The target is an AAA family ATPase from Succinimonas, possibly a single domain of it. The site spans two helices, neighbouring strands and a loop, mixing exposed leucines with acidic and basic patches.

Target sequence: MRILLITRGLPGSGKSTWIREHHLESYTISPDRLRLMFSAPLMDTAGKIGISQKVNRLVFECFDEMLENRISRGDFTVVDACHVKTQDYIRYRHLAKERRYRVLMADFSDVPLEECLRRNQERPPLEAVPEREILRMHRNLLKCEVPSCIRIFSHNEEIII

Starting antibody Fv: VH: EVQLVESGGGLVQPGGSLRLSCAASGFTFRNYSMTWVRQAPGKGLEWVSVISRSGRTYYADSVKGRFTISRHNSKNTLFLQMNSLRAEDTAVYYCARNRGAAVLAVWGQGTTVTVSS VL: DIQMTQSPSSLSASVGDRVTITCRASQSVSTSLNWYQQKPGKAPKLLIFAEDNLETGAPSRFSGSGSGTDFTLTISSLQPEDFATYYCQQSYSSSIWTFGQGTKLEIK

Folding the sequences together gives this model.
């Protein structure tokens, strides 16, 4: 079945929990999970713990390959990412128009900022996103336009695969 | 073009009931959280209620238990059921479309509710 | 509840003046502070969102600044069409999104 389900929302908005509650983990490609799989906490030359820029490039390359492999077979696929920038949707428009994929979205952009920040603070340190980054994502989310070819799916609707 | 048009306002006695409607057009209604805001004569804006895209509802303490927000997605219509009305509920009621959780980017022109004996 | 207090309540100024309106929150709202303009007899209109982002179509003479609890709306050179009431609104909290009481701007 040629269906791509994408998430949208801030860190801490409940995307990963929703995926788990709907038993979608085995269909899901997540840049954040890839980042954890490629990384261990490293101390830089200034003594700070961080993740290298080289890891980010490997994450994007791996993500692109995993996604294309599923698309080429017509597999049901979930992409778990924040999707807060208009440019994030360019490839999904292509998939809908040229690759015969139906693109659906589980949208968490209506979760209040306070709740997202609170939930993010409760995350393990390696999974927590710096507050400045969440605020930047929030500004981007408030400017972002979702293409009309993507059908937005309510949190309380059942997904029938 | 995006439009929100409120209706259902009028004169009602204290303790009475009234149902407001907001007709939406020019956008995919089910994709947005929606808000009611009111403004008493000569006063400022007061947030009243929100219904999220997922169906979660929130109310200002001043109306909790008396007002019910609802939506009919196939009819592109937002509702506010107002029960046990009081004189302090007298206001212009605005329907607004949310951007994200609570930024009120699109507004209707309002409908007037007057509660008096 | 997060209380929003605007200052001043009203203000008279001349065309060309720089005008500053302030908004104080009773607790931090981070950068989730929005500004609305309301002209007499009209619905409010979004002017600035998320502290300092100018809404599309709003005049560039309007700017926002601040964070946490203290926020400012600035009009760099007042125009006749800026006669209106201005409201701040916090959009930070999970259940209540309160407005300031408003600042009425009158043109001399």
């Amino acid at each position: 079945m040629r269906i791509l389900l994408i998430t949208r929302g801030l860190p801490g908005s409940g995307k990963s929990t929703w995926i788990r509650e709907h038993h979608l983990e085995s269909y899901t490609i997540s840049p954040d999970r890839l980042r954890l799989m490629f990384s261990a906490p490293l101390m830089d030359t200034a003594g700070k713990i961080g993740i290298s820029q080289k890891v980010n490039r490997l994450v994007f390359e791996c993500f692109d390959e995993m996604l294309e492999n599923r698309i080429s077979r017509g597999d049901f696929t979930v992409v778990d990412a924040c999707h807060v920038k208009t440019q994030d949707y360019i490839r999904y428009r292509h998939l809908a128009k040229e690759r015969r994929y139906r693109v659906l979205m589980a949208d968490f952009s209506d979760v209040p900022l306070e709740e997202c920040l609170r939930r993010n603070q409760e995350r393990p340190p390696l999974e927590a996103v710096p507050e400045r980054e969440i605020l930047r994502m929030h500004r981007n989310l408030l400017k972002c336009e979702v293409p009309s070819c993507i059908r937005i799916f309510s949190h309380n609707e059942e997904i029938i695969i | 073009e995006v439009q929100l048009v409120e209706s259902g306002g009028g004169l009602v006695q204290p303790g009475g009931s009234l149902r407001l409607s907001c007709a939406a057009s020019g956008f995919t209604f089910r994709n947005y959280s929606m808000t009611w805001v009111r403004q008493a004569p000569g006063k400022g804006l007061e947030w009243v209620s929100v219904i999220s895209r997922s169906g979660r509802t929130y109310y200002a303490d001043s109306v909790k238990g008396r007002f019910t927000i609802s939506r009919h997605n196939s009819k592109n219509t937002l509702f506010l059921q107002m029960n046990s009305l009081r004189a302090e509920d007298t206001a212009v009621y605005y329907c607004a479309r949310n951007r994200g959780a609570a930024v009120l980017a699109v507004w209707g022109q309002g409908t007037t509710v007057t509660v008096s004996s | 509840d997060i209380q929003m207090t605007q200052s001043p309540s009203s203000l008279s100024a001349s065309v060309g003046d720089r005008v500053t309106i302030t908004c104080r929150a009773s607790q931090s709202v981070s950068t989730s502070l929005n500004w609305y303009q309301q002209k007499p007899g009209k619905a409010p209109k979004l002017l600035i969102f998320a502290e300092d982002n100018l809404e599309t179509g709003a005049p560039s003479r309007f700017s926002g600044s601040g964070s946490g609890t203290d926020f400012t709306l600035t009009i760099s050179s007042l125009q006749p069409e800026d006669f209106a009431t201005y409201y701040c609104q916090q959009s930070y909290s999970s259940s209540i999104w309160t407005f300031g009481q408003g600042t009425k701007l009158e043109i001399k």

Binder residues are labelled HC (heavy chain) or LC (light chain) and numbered sequentially along each chain; unlabelled residues belong to the target. All structures and binding effects here are computed predictions, not experimental findings.

## HC R53L, HC A101P, LC S32V

HC Arg53 forms a salt bridge with Asp107 and a hydrogen bond with Ser109, HC Ala101 rests against Asp110 and Pro112, and LC Ser32 grazes Leu113 and His138. Predicted binding is sharply reduced. The mutant cannot be placed reliably, though leucine could not maintain the salt bridge.

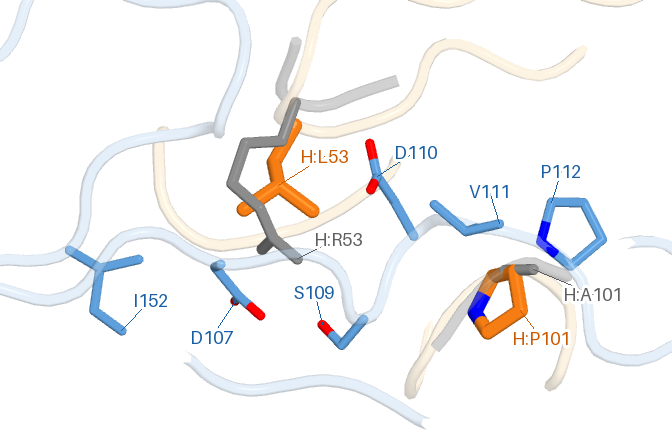
HC R53L and HC A101P near Asp107, Asp110 and Pro112, with old side chains gray, new ones orange and target residues blue. Only one of the repeated predictions is pictured each time, with dashes for its possible hydrogen bonds; the text counts only contacts that most of the models share.

## HC R53Y, HC G100V, LC Y92D

Alongside HC Arg53, this mutant changes HC Gly100, which skims Ser109, Asp110 and Leu142, and LC Tyr92, which lies against Leu113, Glu114 and Leu117. It comes out far behind in the prediction. No dependable pose emerges; an aspartate beside Glu114 is one plausible liability.

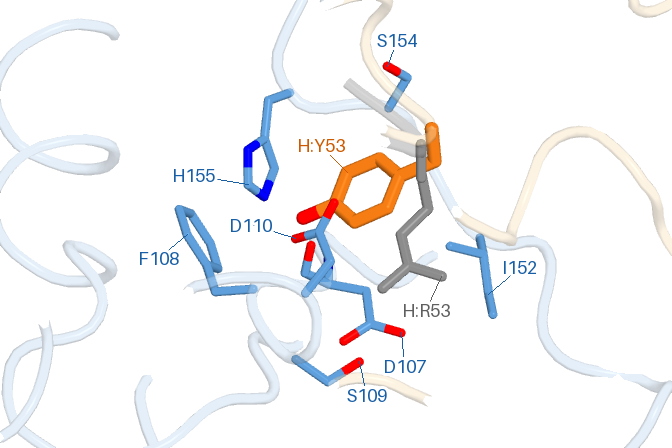
HC R53Y, overlaid on the template pose, near Asp107 and Asp110.

## HC G100S, LC T31M, LC S32Q

HC Gly100 and LC Ser32 make only glancing contacts, as does LC Thr31 with Leu135 and Arg139. Enlarging all three is predicted to be very damaging. The pose is uncertain, so crowding is only a guess.

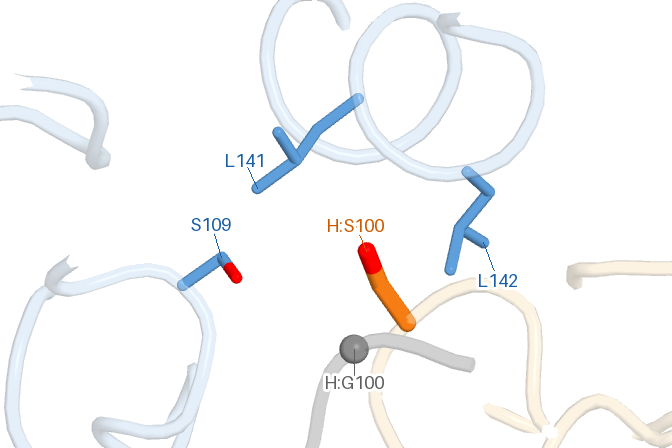
HC G100S near Ser109, Leu141 and Leu142.

## HC N31S

HC Asn31 in CDR-H1 leans on Ile152. Predicted binding is essentially unchanged, and the template stays. Serine keeps that contact, suggesting the amide is dispensable.

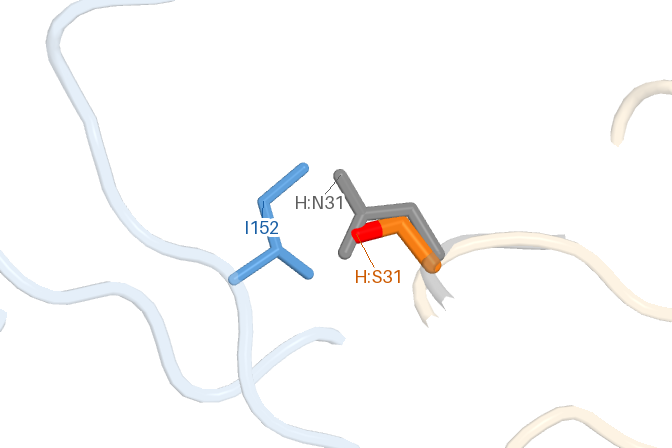
HC N31S beside Ile152.

## LC S94F

LC Ser94 in CDR-L3 touches Pro112 and makes a backbone hydrogen bond to Glu114. The replacement comes out behind in the prediction. Phenylalanine still meets Pro112, but the hydrogen bond disappears, and a new one between HC Ala101 and Ser109 apparently fails to compensate. A bulky ring may suit this acidic edge poorly.

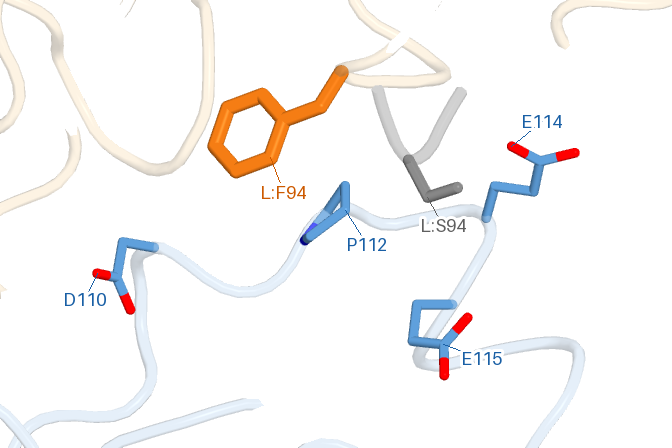
LC S94F near Pro112 and Glu114.

## LC S93T

The neighbouring LC Ser93 only brushes Pro112 and Glu114. Predicted binding is improved, and this mutant becomes the template. Threonine touches just as lightly, and HC Arg53 loses its bond to Ser109, so the contacts do not explain the gain. The branched side chain might steady the loop.

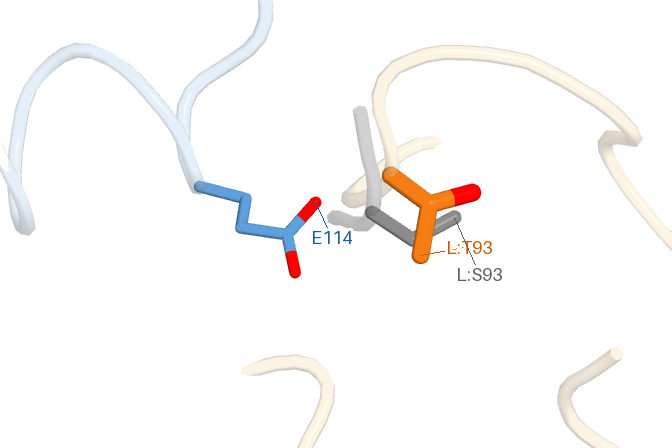
LC S93T beside Glu114.

## HC R30I, HC R53K, HC R99G

HC Arg30 sits near the like-charged Arg151, HC Arg53 now pairs with both Asp107 and Asp110, and HC Arg99 lies against Leu142. The combination is predicted to be severely damaging. No trustworthy pose is found, so all we learn is that keeping a positive charge at HC 53 is not enough in this combination.

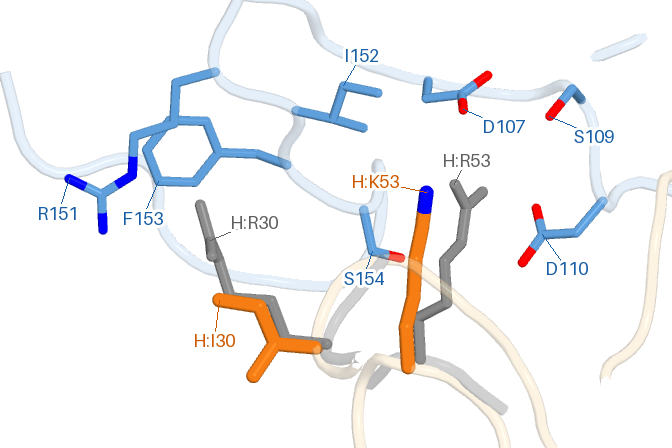
HC R53K and HC R30I, overlaid on the template pose, near Asp107, Asp110 and Arg151.

## HC T28I, HC A101S, LC T31I

HC Thr28 has no lasting contact, HC Ala101 touches Pro112, and LC Thr31 skims Leu113, Leu135 and Arg139. This mutant comes out ahead in the prediction, and all three replacements carry forward.

LC Ile31 settles against Leu135, His138 and Arg139, while HC Ile28 and HC Ser101 touch only lightly and LC Asn53 loses a hydrogen bond to Lys143. Better nonpolar packing on the helix is the likeliest explanation, although no replacement is tested alone.

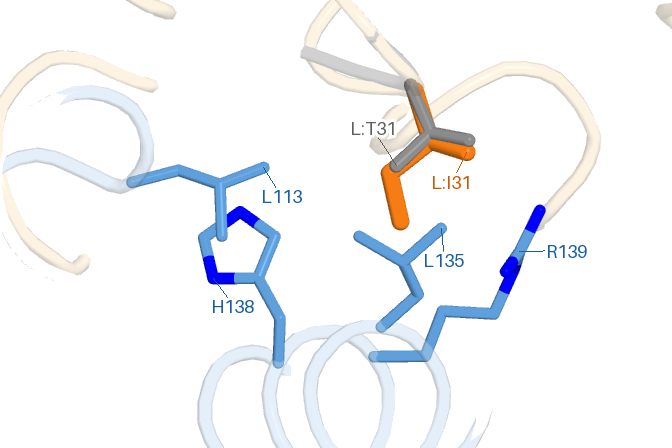
LC T31I among Leu113, Leu135, His138 and Arg139.

## HC N31S, HC R53L, LC S32A

HC Asn31 contacts Ile152, HC Arg53 holds the two aspartates, and LC Ser32 lies at the fringe of Leu113 and His138. Predicted binding is greatly reduced.

The pose shifts: HC Leu53 meets Asp110 and Ser154, LC Ala32 reaches Leu142, and new hydrogen bonds form, but HC Arg99 and HC Val103 leave Leu142. Since HC N31S was tolerated earlier, suspicion falls on the other replacements, particularly the loss of the salt bridges.

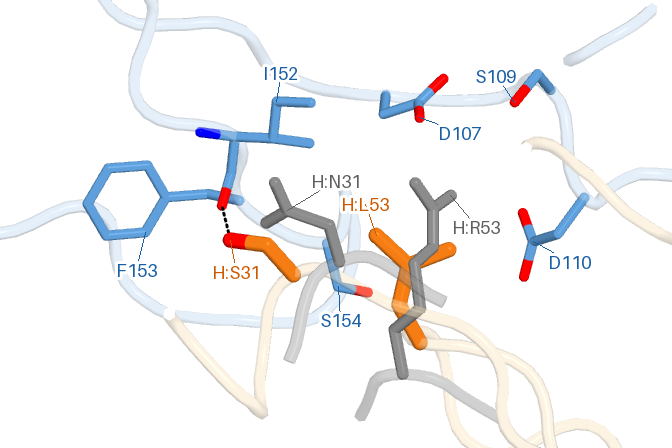
HC R53L and HC N31S near Asp107, Asp110 and Ile152.

## HC R30A, HC R99Y, HC G100N

Here HC Arg30 bonds to the Ile152 backbone and pairs with Glu157, HC Arg99 covers Leu142, and HC Gly100 sits loosely nearby. The mutant falls far behind in the prediction.

HC Tyr99 lies on Leu142 and Lys143, and HC Asn100 bonds to Arg8 and the backbone of Leu141 and Cys144. However, HC Ala30 disengages, and bonds from HC Arg53 and LC Tyr92 to the target backbone vanish. The new contacts may come at the expense of better ones.

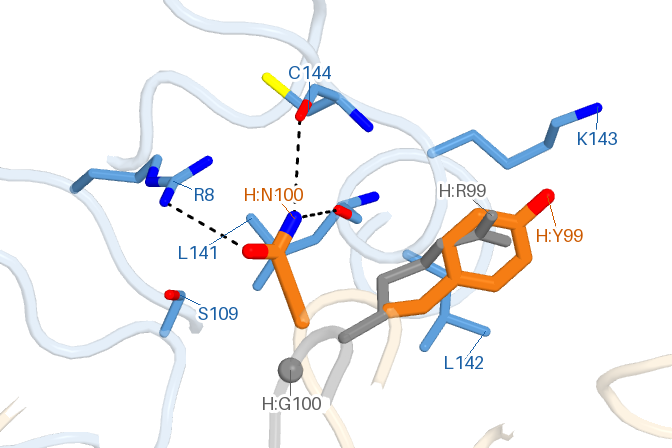
HC G100N and HC R99Y near Arg8, Leu141, Leu142 and Lys143.

## HC R53I, HC S101A, LC I31T

This mutant replaces the aspartate-binding HC Arg53 and reverts both HC Ser101, loosely beside Pro112, and LC Ile31, seated on Leu135. Predicted binding is reduced. HC Ile53 reaches only Ser154, and LC Thr31 loosens from the helix. Either loss could outweigh the hydrogen bonds gained elsewhere.

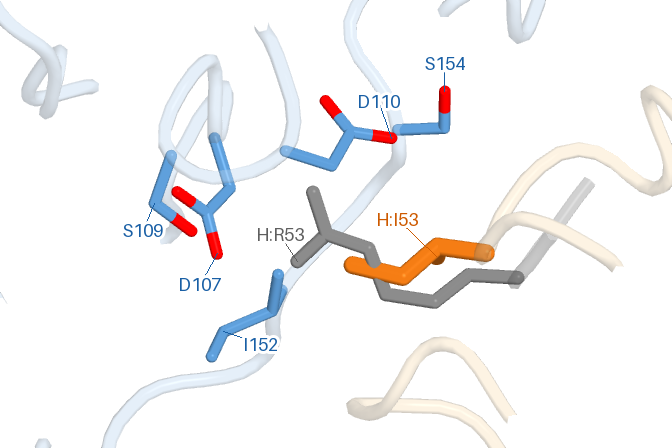
HC R53I near Asp107, Asp110 and Ser154.

## HC S52G, HC S54G, LC N53S

HC Ser52 makes no persistent contact, HC Ser54 grazes Ser154, Asn156 and Glu157, and LC Asn53 rests on Arg139. Trimming all three is predicted to be advantageous, giving a new template.

Nothing new is contacted, and LC Ser53 merely skims Arg139 and Lys143, so the cause is unclear. Glycines flanking HC Arg53 might let CDR-H2 adopt a more comfortable turn.

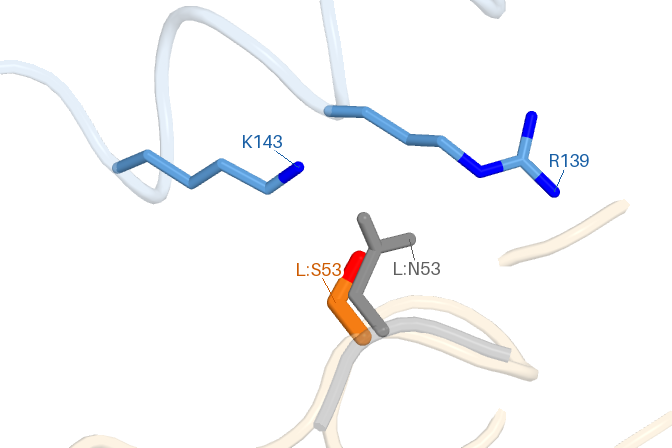
LC N53S beside Arg139 and Lys143.

## HC R30W, LC I31E, LC S94H

HC Arg30 bonds to the Ile152 backbone, LC Ile31 covers Leu135, His138 and Arg139, and LC Ser94 now only brushes Pro112 and Glu114. Predicted binding drops steeply.

HC Trp30 lies against Arg151 without the backbone bond, and LC His94 meets Pro112. LC Glu31 pairs with Arg139, but LC Glu51 loses that same partner, so the added acid seems only to displace an existing salt bridge while weakening nonpolar contact.

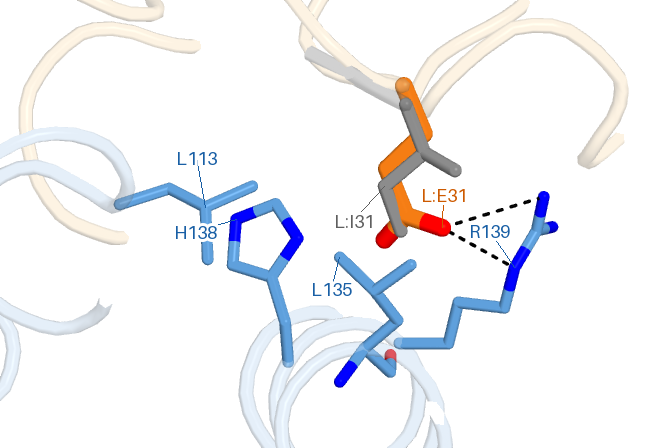
LC I31E near Leu135, His138 and Arg139.

## LC F49L

The framework residue LC Phe49 lies across Leu142 and Lys143. Leucine is predicted to be tolerated, though the template keeps phenylalanine. Contact with Leu142 survives while that with Lys143 goes, suggesting that nonpolar character matters more than the ring.

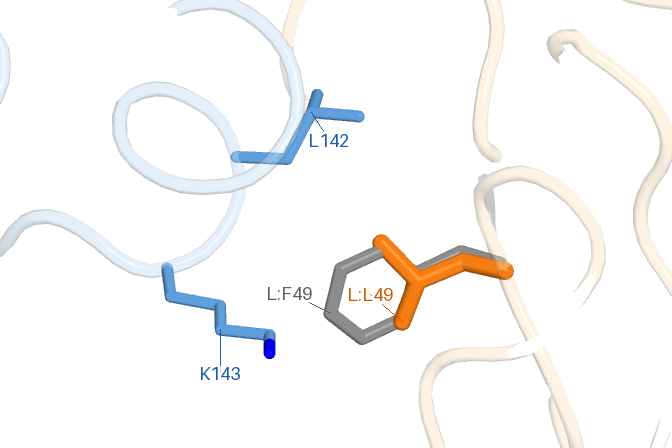
LC F49L beside Leu142 and Lys143.

## LC D52S

LC Asp52 in CDR-L2 forms a salt bridge with Arg139. The prediction comes out about level, and aspartate is retained. Serine hardly reaches Arg139, but the LC Ala50 backbone gains a hydrogen bond to it. With LC Glu51 also present, a second acid is probably redundant.

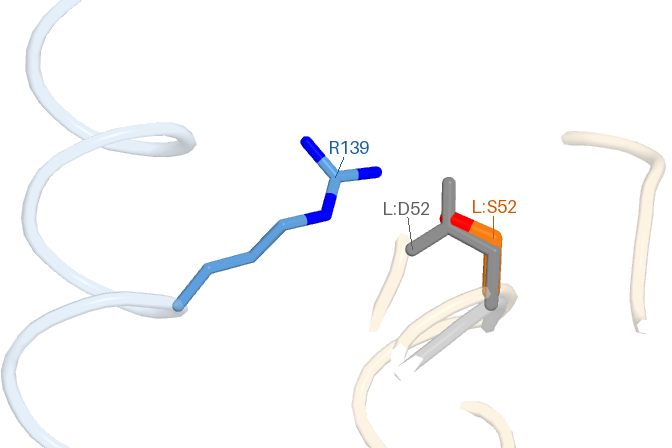
LC D52S beside Arg139.

## HC R30S, HC L104M, LC S53N

HC Arg30 holds the Ile152 backbone, HC Leu104 has no regular contact, and LC Ser53 skims Arg139 and Lys143. Together the replacements are predicted to be damaging. HC Ser30 loses touch with the target, while the other two positions keep much the same contacts. That points to HC Arg30, although indirect effects remain possible.

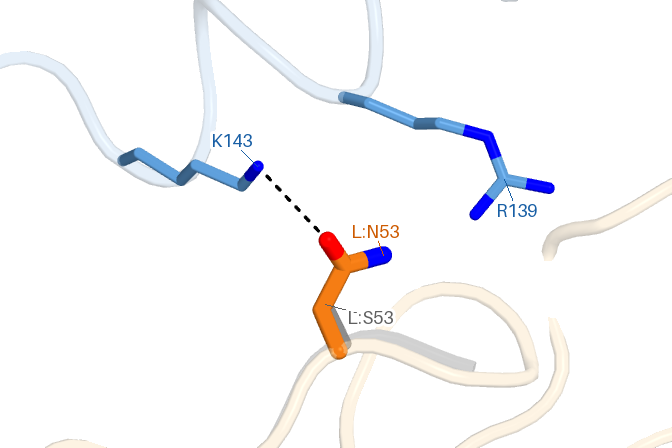
LC S53N near Arg139 and Lys143.

## The resulting design

The best design carries HC T28I, S52G, S54G and A101S with LC T31I, N53S and S93T. It comes out far ahead of the start in the prediction, with a confidently modelled interface.

Final sequence: VH: EVQLVESGGGLVQPGGSLRLSCAASGFIFRNYSMTWVRQAPGKGLEWVSVIGRGGRTYYADSVKGRFTISRHNSKNTLFLQMNSLRAEDTAVYYCARNRGSAVLAVWGQGTTVTVSS VL: DIQMTQSPSSLSASVGDRVTITCRASQSVSISLNWYQQKPGKAPKLLIFAEDSLETGAPSRFSGSGSGTDFTLTISSLQPEDFATYYCQQSYTSSIWTFGQGTKLEIK

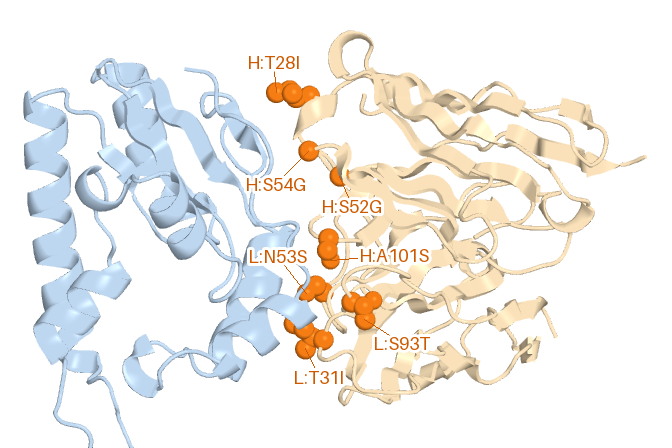
The final complex, with the target pale blue, the binder pale orange and side chains that differ from the start as orange spheres.

The predictions favor arginine at HC 53, facing Asp107 and Asp110, and at HC 30, reaching the Ile152 backbone despite nearby Arg151. Every mutant lacking either falls behind, although each carries other replacements too.

On the helices, they favor nonpolar contact: isoleucine at LC 31 against Leu135 and His138, tyrosine at LC 92 against Leu113, and a cover over Leu142 from HC Arg99, HC Val103 and phenylalanine or leucine at LC 49. Arg139 suits an acidic partner, with LC Glu51 apparently sufficient. Threonine is preferred at LC 93, and small residues suit HC 52, HC 54 and LC 53, at least together.

The modelling argues against rings at LC 94 and, less cleanly, against another acid at LC 31, enlarging HC Gly100 or changing LC Ser32. Extra contacts are a poor guide here when they displace existing ones.